How does a small helical protein grip a surface that mixes oil and charge? Exposed aromatic and aliphatic side chains invite close packing, but the acids and bases among them are costly to bury without a partner. The target here, a nitroreductase family protein from Methanobrevibacter, offers such a surface to a 90-residue minibinder.

Target sequence: MDKLTFDKLFEGAYYSPSAQNEQDVEFVVLDEKTDEFLDLVYDIIKVEEDQFFRIKEFGEYLKDKSTKKYNPLLWGGKQIILTFSSDKTSAVIANTRVELLAYSLGLGGFYSLFLLKADEIDHIRLMKFFPQINPEKHLYSSFIIGYPKIKFRRTIPHKKINVSYQ

Starting binder: SSSREEAKKKLMEEMEKYLEALEKALKAGNPEEIEKILEKMMSDPALRAFGQEIAQLIQEYLDDPDKSSITPEMVIKEMKQIMKLFLELV

All structures and binding changes below are computational predictions, not experimental observations. Each design makes substitutions in the binder and is compared with the incumbent, the best design so far, which at first is the starting binder.

## Design 1: S69K

Problem: Binder S69 lies in a loop and has no steady target contact. What does S69K do?

Solution: The design ranks about the same and is not kept. K69 forms a salt bridge with target E60, while binder Q56 loses its hydrogen bond to the backbone of target P72. An exposed ion pair probably gains little over interacting with water.

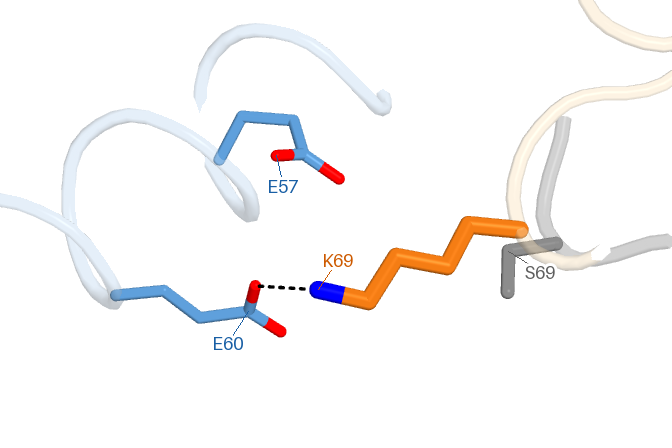
S69K beside target E57 and E60, with the old side chain gray, the new one orange and target residues blue. The close-ups each come from a single predicted structure, whose polar contacts are dashed; the text counts only contacts that most of the models share.

## Design 2: E16L

Problem: E16, in the binder's first helix, makes no lasting contact with the target. Does E16L matter?

Solution: It ranks worse, and the model cannot place the binder with confidence. Contacts do not explain this; an effect on the binder's own fold is one possibility.

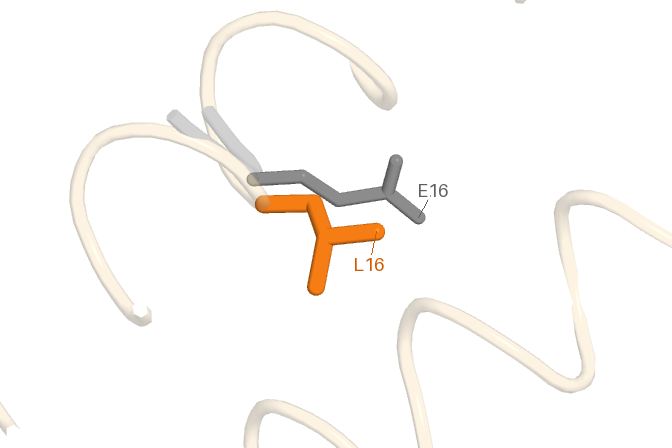
E16L overlaid on the incumbent's pose, with no target residue near enough to draw.

## Design 3: R4E, E53I, E78L, Q81M

Problem: Binder R4 grazes target T89. In helix 3, binder E53 pairs with target R54, and both packs against target L113 and hydrogen-bonds to its backbone. In helix 4, binder E78 lies against target F52 and F53, bonding to the latter's backbone, and binder Q81 touches target F52. How do R4E, E53I, E78L and Q81M fare together?

Solution: The design ranks lower, with no reliable docking arrangement. Hydrophobic replacements cannot supply the glutamates' polar bonds, a plausible cost, but no substitution can be singled out.

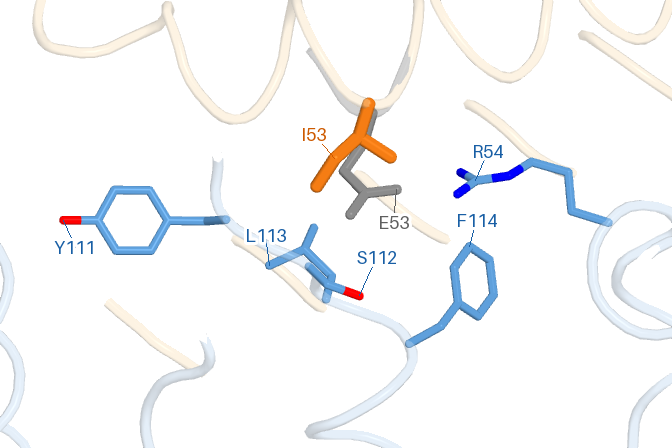
E53I overlaid on the incumbent's pose, near target R54, Y111, S112, L113 and F114.

## Design 4: Q56Y, L85R

Problem: Binder Q56, in helix 3, rests against target R54 and W75 and hydrogen-bonds to target R54 and the P72 backbone. Binder L85, in helix 4, meets target L113. What follows from Q56Y with L85R?

Solution: A weaker binder is expected, and its placement is uncertain. Tyrosine may crowd the site, or arginine may bring charge into a nonpolar patch.

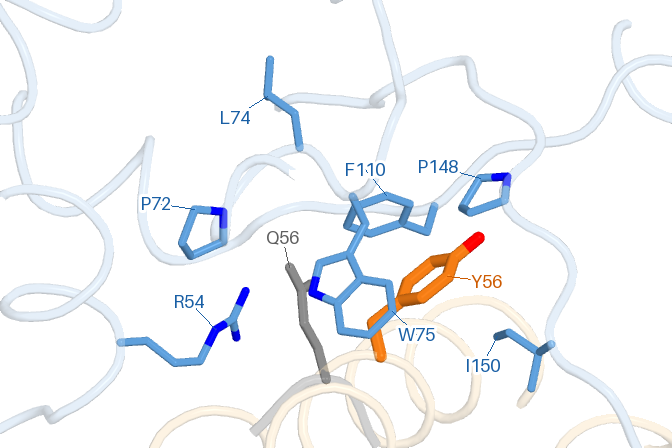
Q56Y among target residues including R54, P72, W75 and F110.

## Design 5: L38E, E78L

Problem: Binder L38, in helix 2, leans on target F152, while binder E78 contacts target F52 and F53. What happens when L38E and E78L exchange their chemistries?

Solution: This design ranks worse and yields no dependable pose, so the starting binder remains the incumbent. E78L again accompanies a decline, though a charge beside target F152 could also be responsible.

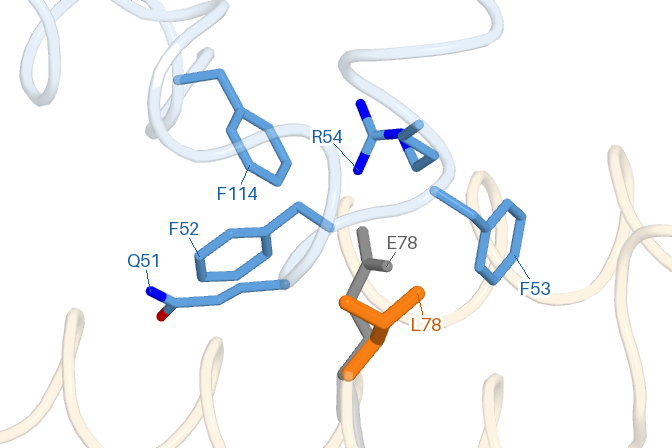
E78L overlaid on the incumbent's pose, near target Q51, F52, F53, R54 and F114.

## Design 6: I82Q

Problem: Binder I82, in helix 4, sits against target F114. How does the interface respond to I82Q?

Solution: The ranking is essentially unchanged, and the incumbent stays. Q82 still touches target F114, perhaps through its methylene groups. Elsewhere, binder Q56 loses its packing against target R54 and its bond to target P72, and binder Q59 leaves target W75.

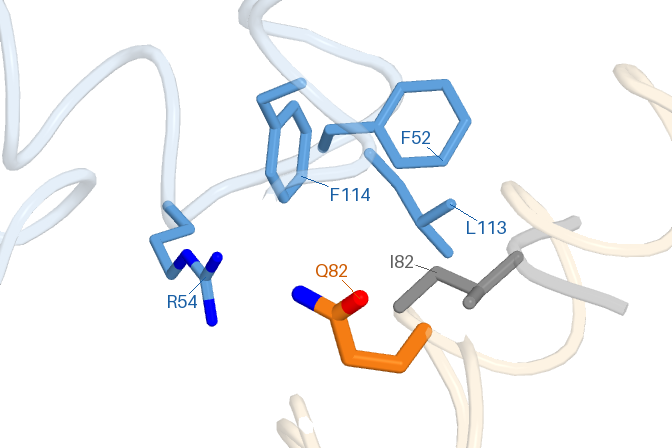
I82Q with target F52, R54, L113 and F114.

## Design 7: E14I, E88T

Problem: Binder E14, in helix 1, has no regular target partner. Binder E88, near the end of helix 4, hydrogen-bonds through its backbone to target K88. What comes of E14I and E88T?

Solution: The design ranks level with the incumbent and is set aside. I14 stays out of the interface, and T88 keeps the bond, which needs no particular side chain. Binder Q56 again loosens its hold on target R54 and P72.

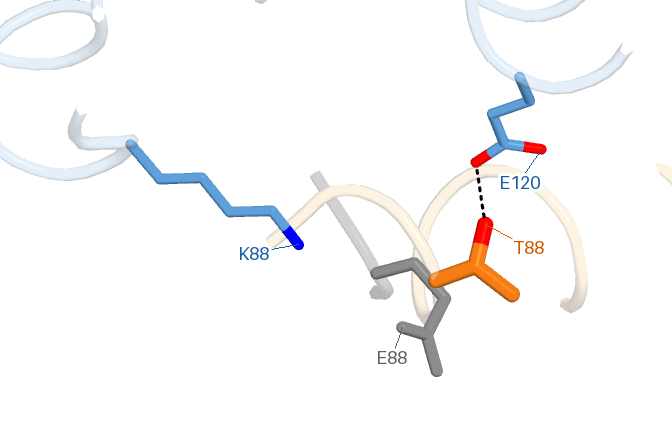
E88T next to target K88 and E120.

## Design 8: L89Q

Problem: Binder L89, at the tip of helix 4, touches target L116. What is the effect of L89Q?

Solution: The ranking holds steady, so leucine stays. Q89 retains that contact, hydrogen-bonds to target E120 and the L113 backbone, and takes over the backbone bond to target K88 from binder E88. The new bonds may only repay the cost of shedding water.

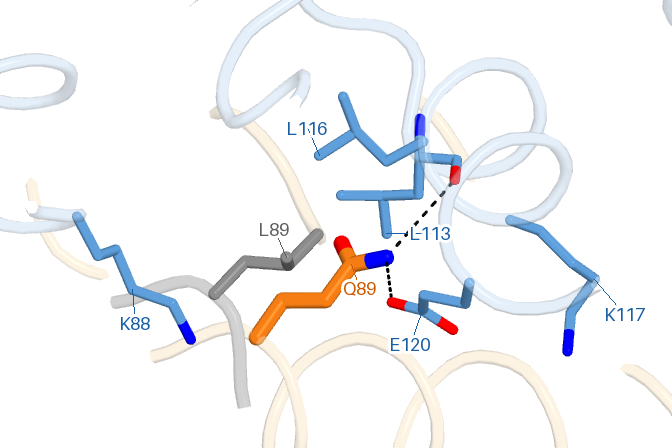
L89Q among target K88, L113, L116, K117 and E120.

## Design 9: M42L, E88S

Problem: Binder M42, in helix 2, lies against target F152, and binder E88 has its backbone bond to target K88. Where do M42L and E88S leave the design?

Solution: It ranks higher and becomes the incumbent. Yet L42 has no steady target contact, S88 only brushes target K88 and E120, and binder V75 loses target F53. The contacts do not account for the gain, and neither substitution can claim it alone.

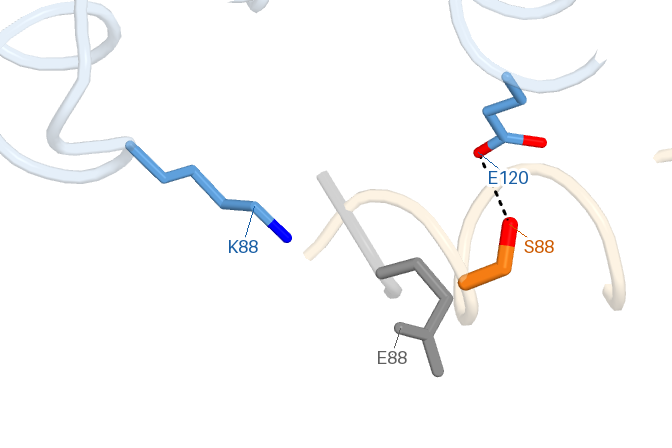
E88S beside target K88 and E120.

## Design 10: Q81N

Problem: Binder Q81 rests on target F52. What does Q81N, shorter by one methylene, change?

Solution: The modelled interface improves, and N81 is carried forward. It keeps the contact with target F52 and adds a hydrogen bond to the backbone of target Q51. The shorter side chain probably holds its amide at a more suitable distance.

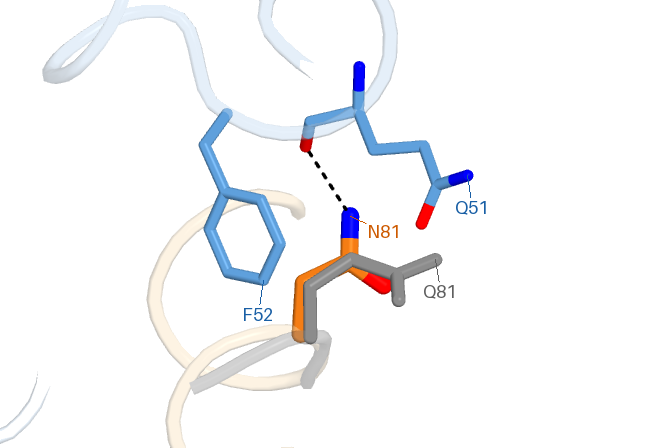
Q81N with target Q51 and F52.

## Design 11: E60Y

Problem: In the incumbent, binder E60 of helix 3 forms a salt bridge with target R54 and sits near the like charge of target E57. How does E60Y fare?

Solution: The design is expected to be a much stronger binder and takes over as incumbent. Y60 packs against target F53, R54, E57 and P72 and hydrogen-bonds to E57. Tyrosine likely relieves repulsion while covering more surface. Binder V75, K77 and E78 gain contacts with target F53, D50 and R54 respectively, although helix 4 gives up some packing against target L113 and F114.

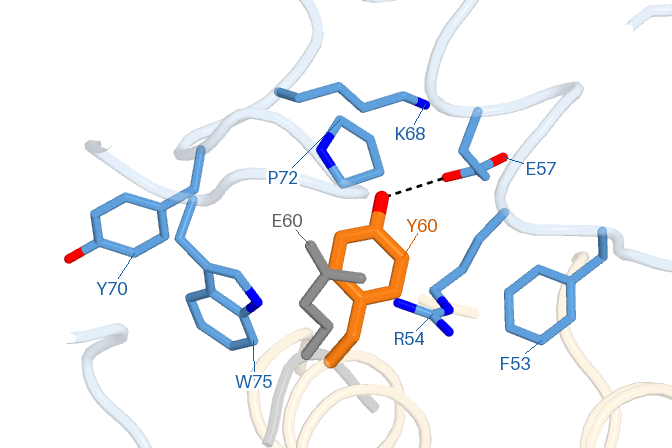
E60Y among target residues including F53, R54, E57 and P72.

## Design 12: L38T, E53L, F86Y, L89Q

Problem: Binder L38 touches target F152, and binder E53 pairs with target R54, bonds to the L113 backbone and contacts L113 and F114. Binder F86 meets target L113, and binder L89 meets target L116 and K88. What do L38T, E53L, F86Y and L89Q do together?

Solution: They rank about even with the incumbent and are not adopted. T38 keeps target F152, L53 keeps only its packing against target L113, Y86 loses steady contact, and Q89 retains just the backbone bond to target K88. New packing by binder E39, L42 and I58 on target F152 may offset these losses. The salt bridge from binder E53 appears dispensable here.

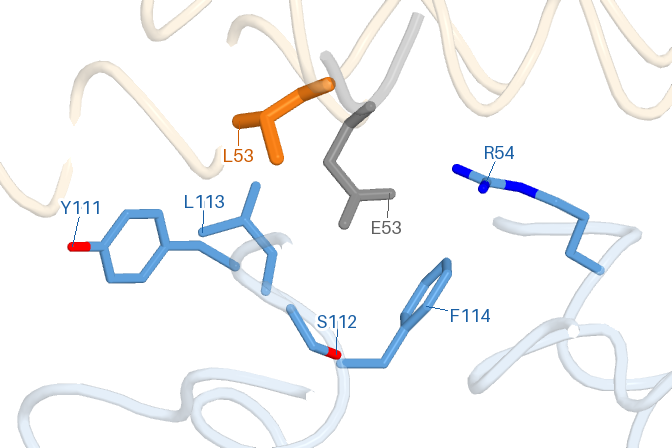
E53L near target R54, Y111, S112, L113 and F114.

## Design 13: I34F, E78R

Problem: Binder I34, in helix 2, has no consistent target contact. Binder E78 now packs against target F52, F53 and R54, bonds to the backbones of the latter two, and forms a salt bridge with R54. What results from I34F with E78R?

Solution: The design ranks far lower, and no trustworthy pose emerges. Arginine, like leucine earlier, cannot replace the carboxylate as a hydrogen-bond acceptor, and it would also repel target R54. That is a likely cause, though I34F could disturb the binder's fold.

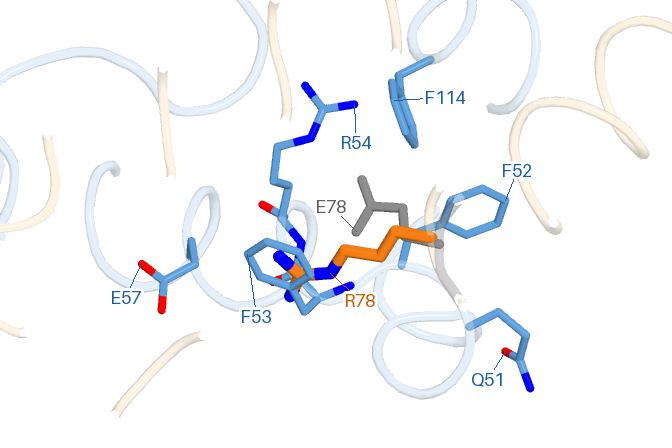
E78R overlaid on the incumbent's pose, near target residues including F52, F53 and R54.

## Design 14: R48K, Q56N, I82L, L85M

Problem: Binder R48, in helix 3, pairs with target E99, and binder Q56 now touches target W75 and F110. Binder I82 contacts target F52, and binder L85 contacts target L113 and K117. How do the conservative substitutions R48K, Q56N, I82L and L85M compare?

Solution: The design ranks better, and all are carried forward. K48 preserves the salt bridge, and N56 hydrogen-bonds to target W75. L82 reaches target F114 as well as F52, while M85 spans target F52, L113, F114 and K117. Binder D63 also picks up target Y70. A closer fit with unchanged chemistry seems likely, but the credit belongs to the set.

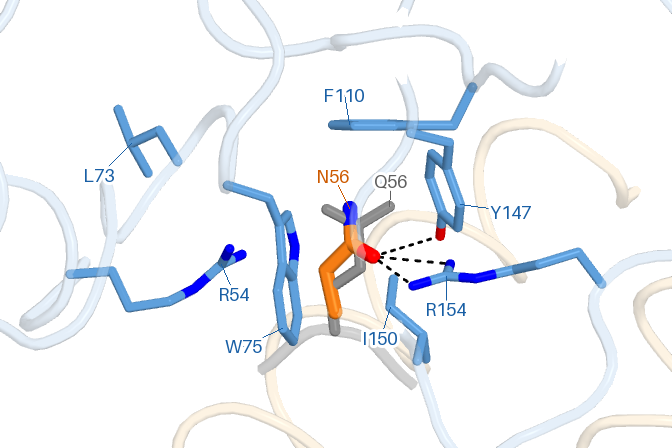
Q56N among target residues including R54, W75 and F110.

## Design 15: Q52S, Q59M, Y60F, L89F

Problem: In helix 3, binder Q52 touches target F110 and bonds to the Y111 backbone, while binder Q59 touches target W75, K151 and F152 and bonds to the K151 backbone. Binder Y60 hydrogen-bonds to target E57 amid broad packing, and binder L89 contacts target K88, L113 and L116. What do Q52S, Q59M, Y60F and L89F bring?

Solution: The modelled interface deteriorates, and the incumbent stands. S52 scarcely reaches the target, M59 and F60 pack without their predecessors' hydrogen bonds, and both F60 and binder D63 lose target Y70. F89 adds contact with target K117 and E120. The lost bonds probably outweigh the added packing, though individual costs are unknown.

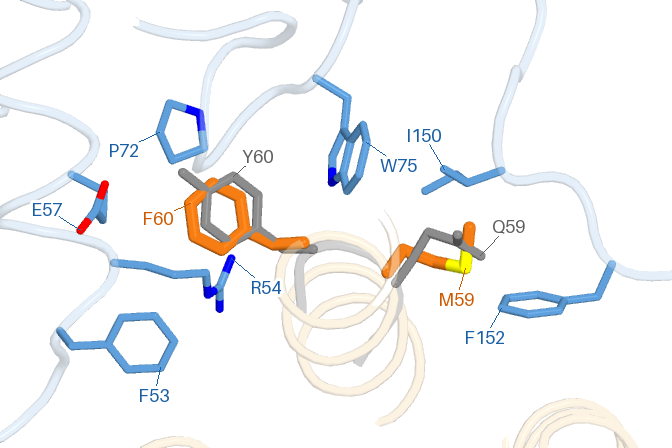
Y60F and Q59M with target F53, R54, E57, P72, W75, I150 and F152.

## What the predictions favor

The best design overall is design 14, which carries M42L, R48K, Q56N, E60Y, Q81N, I82L, L85M and E88S. It ranks far higher than the starting binder, and its interface is predicted with confidence.

Final binder: SSSREEAKKKLMEEMEKYLEALEKALKAGNPEEIEKILEKMLSDPALKAFGQEIANLIQYYLDDPDKSSITPEMVIKEMKNLMKMFLSLV

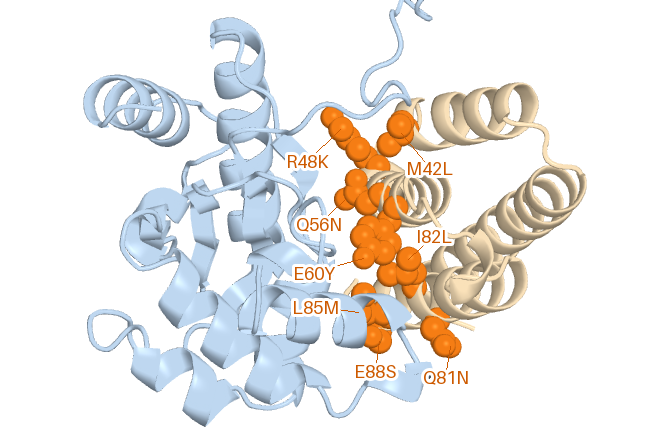
The final complex, with the target pale blue, the binder pale orange and side chains that differ from the start as orange spheres.

The predictions favor packing anchored by well-placed polar groups, mainly from helices 3 and 4. The clearest individual gains come from tyrosine at binder position 60, covering target F53, R54 and P72 while bonding to E57, and asparagine at 81, reaching the target Q51 backbone.

Support for the rest comes from grouped substitutions and modelled contacts. It points to glutamate at binder position 78 for target R54 and the adjoining backbone, amides at 52, 56 and 59, and a positive charge at 48 for target E99. Nonpolar side chains at binder positions 57, 82 and 85 suit the target patch around F52, F53, L113 and F114, as do those at 38, 58 and 62 around target F152.

The predictions argue against an acid facing target E57 and, less directly, against replacing binder E78 or trading hydrogen bonds for hydrophobic bulk. Extra polar contacts at the rim, from binder positions 69 or 89, bring no predicted gain.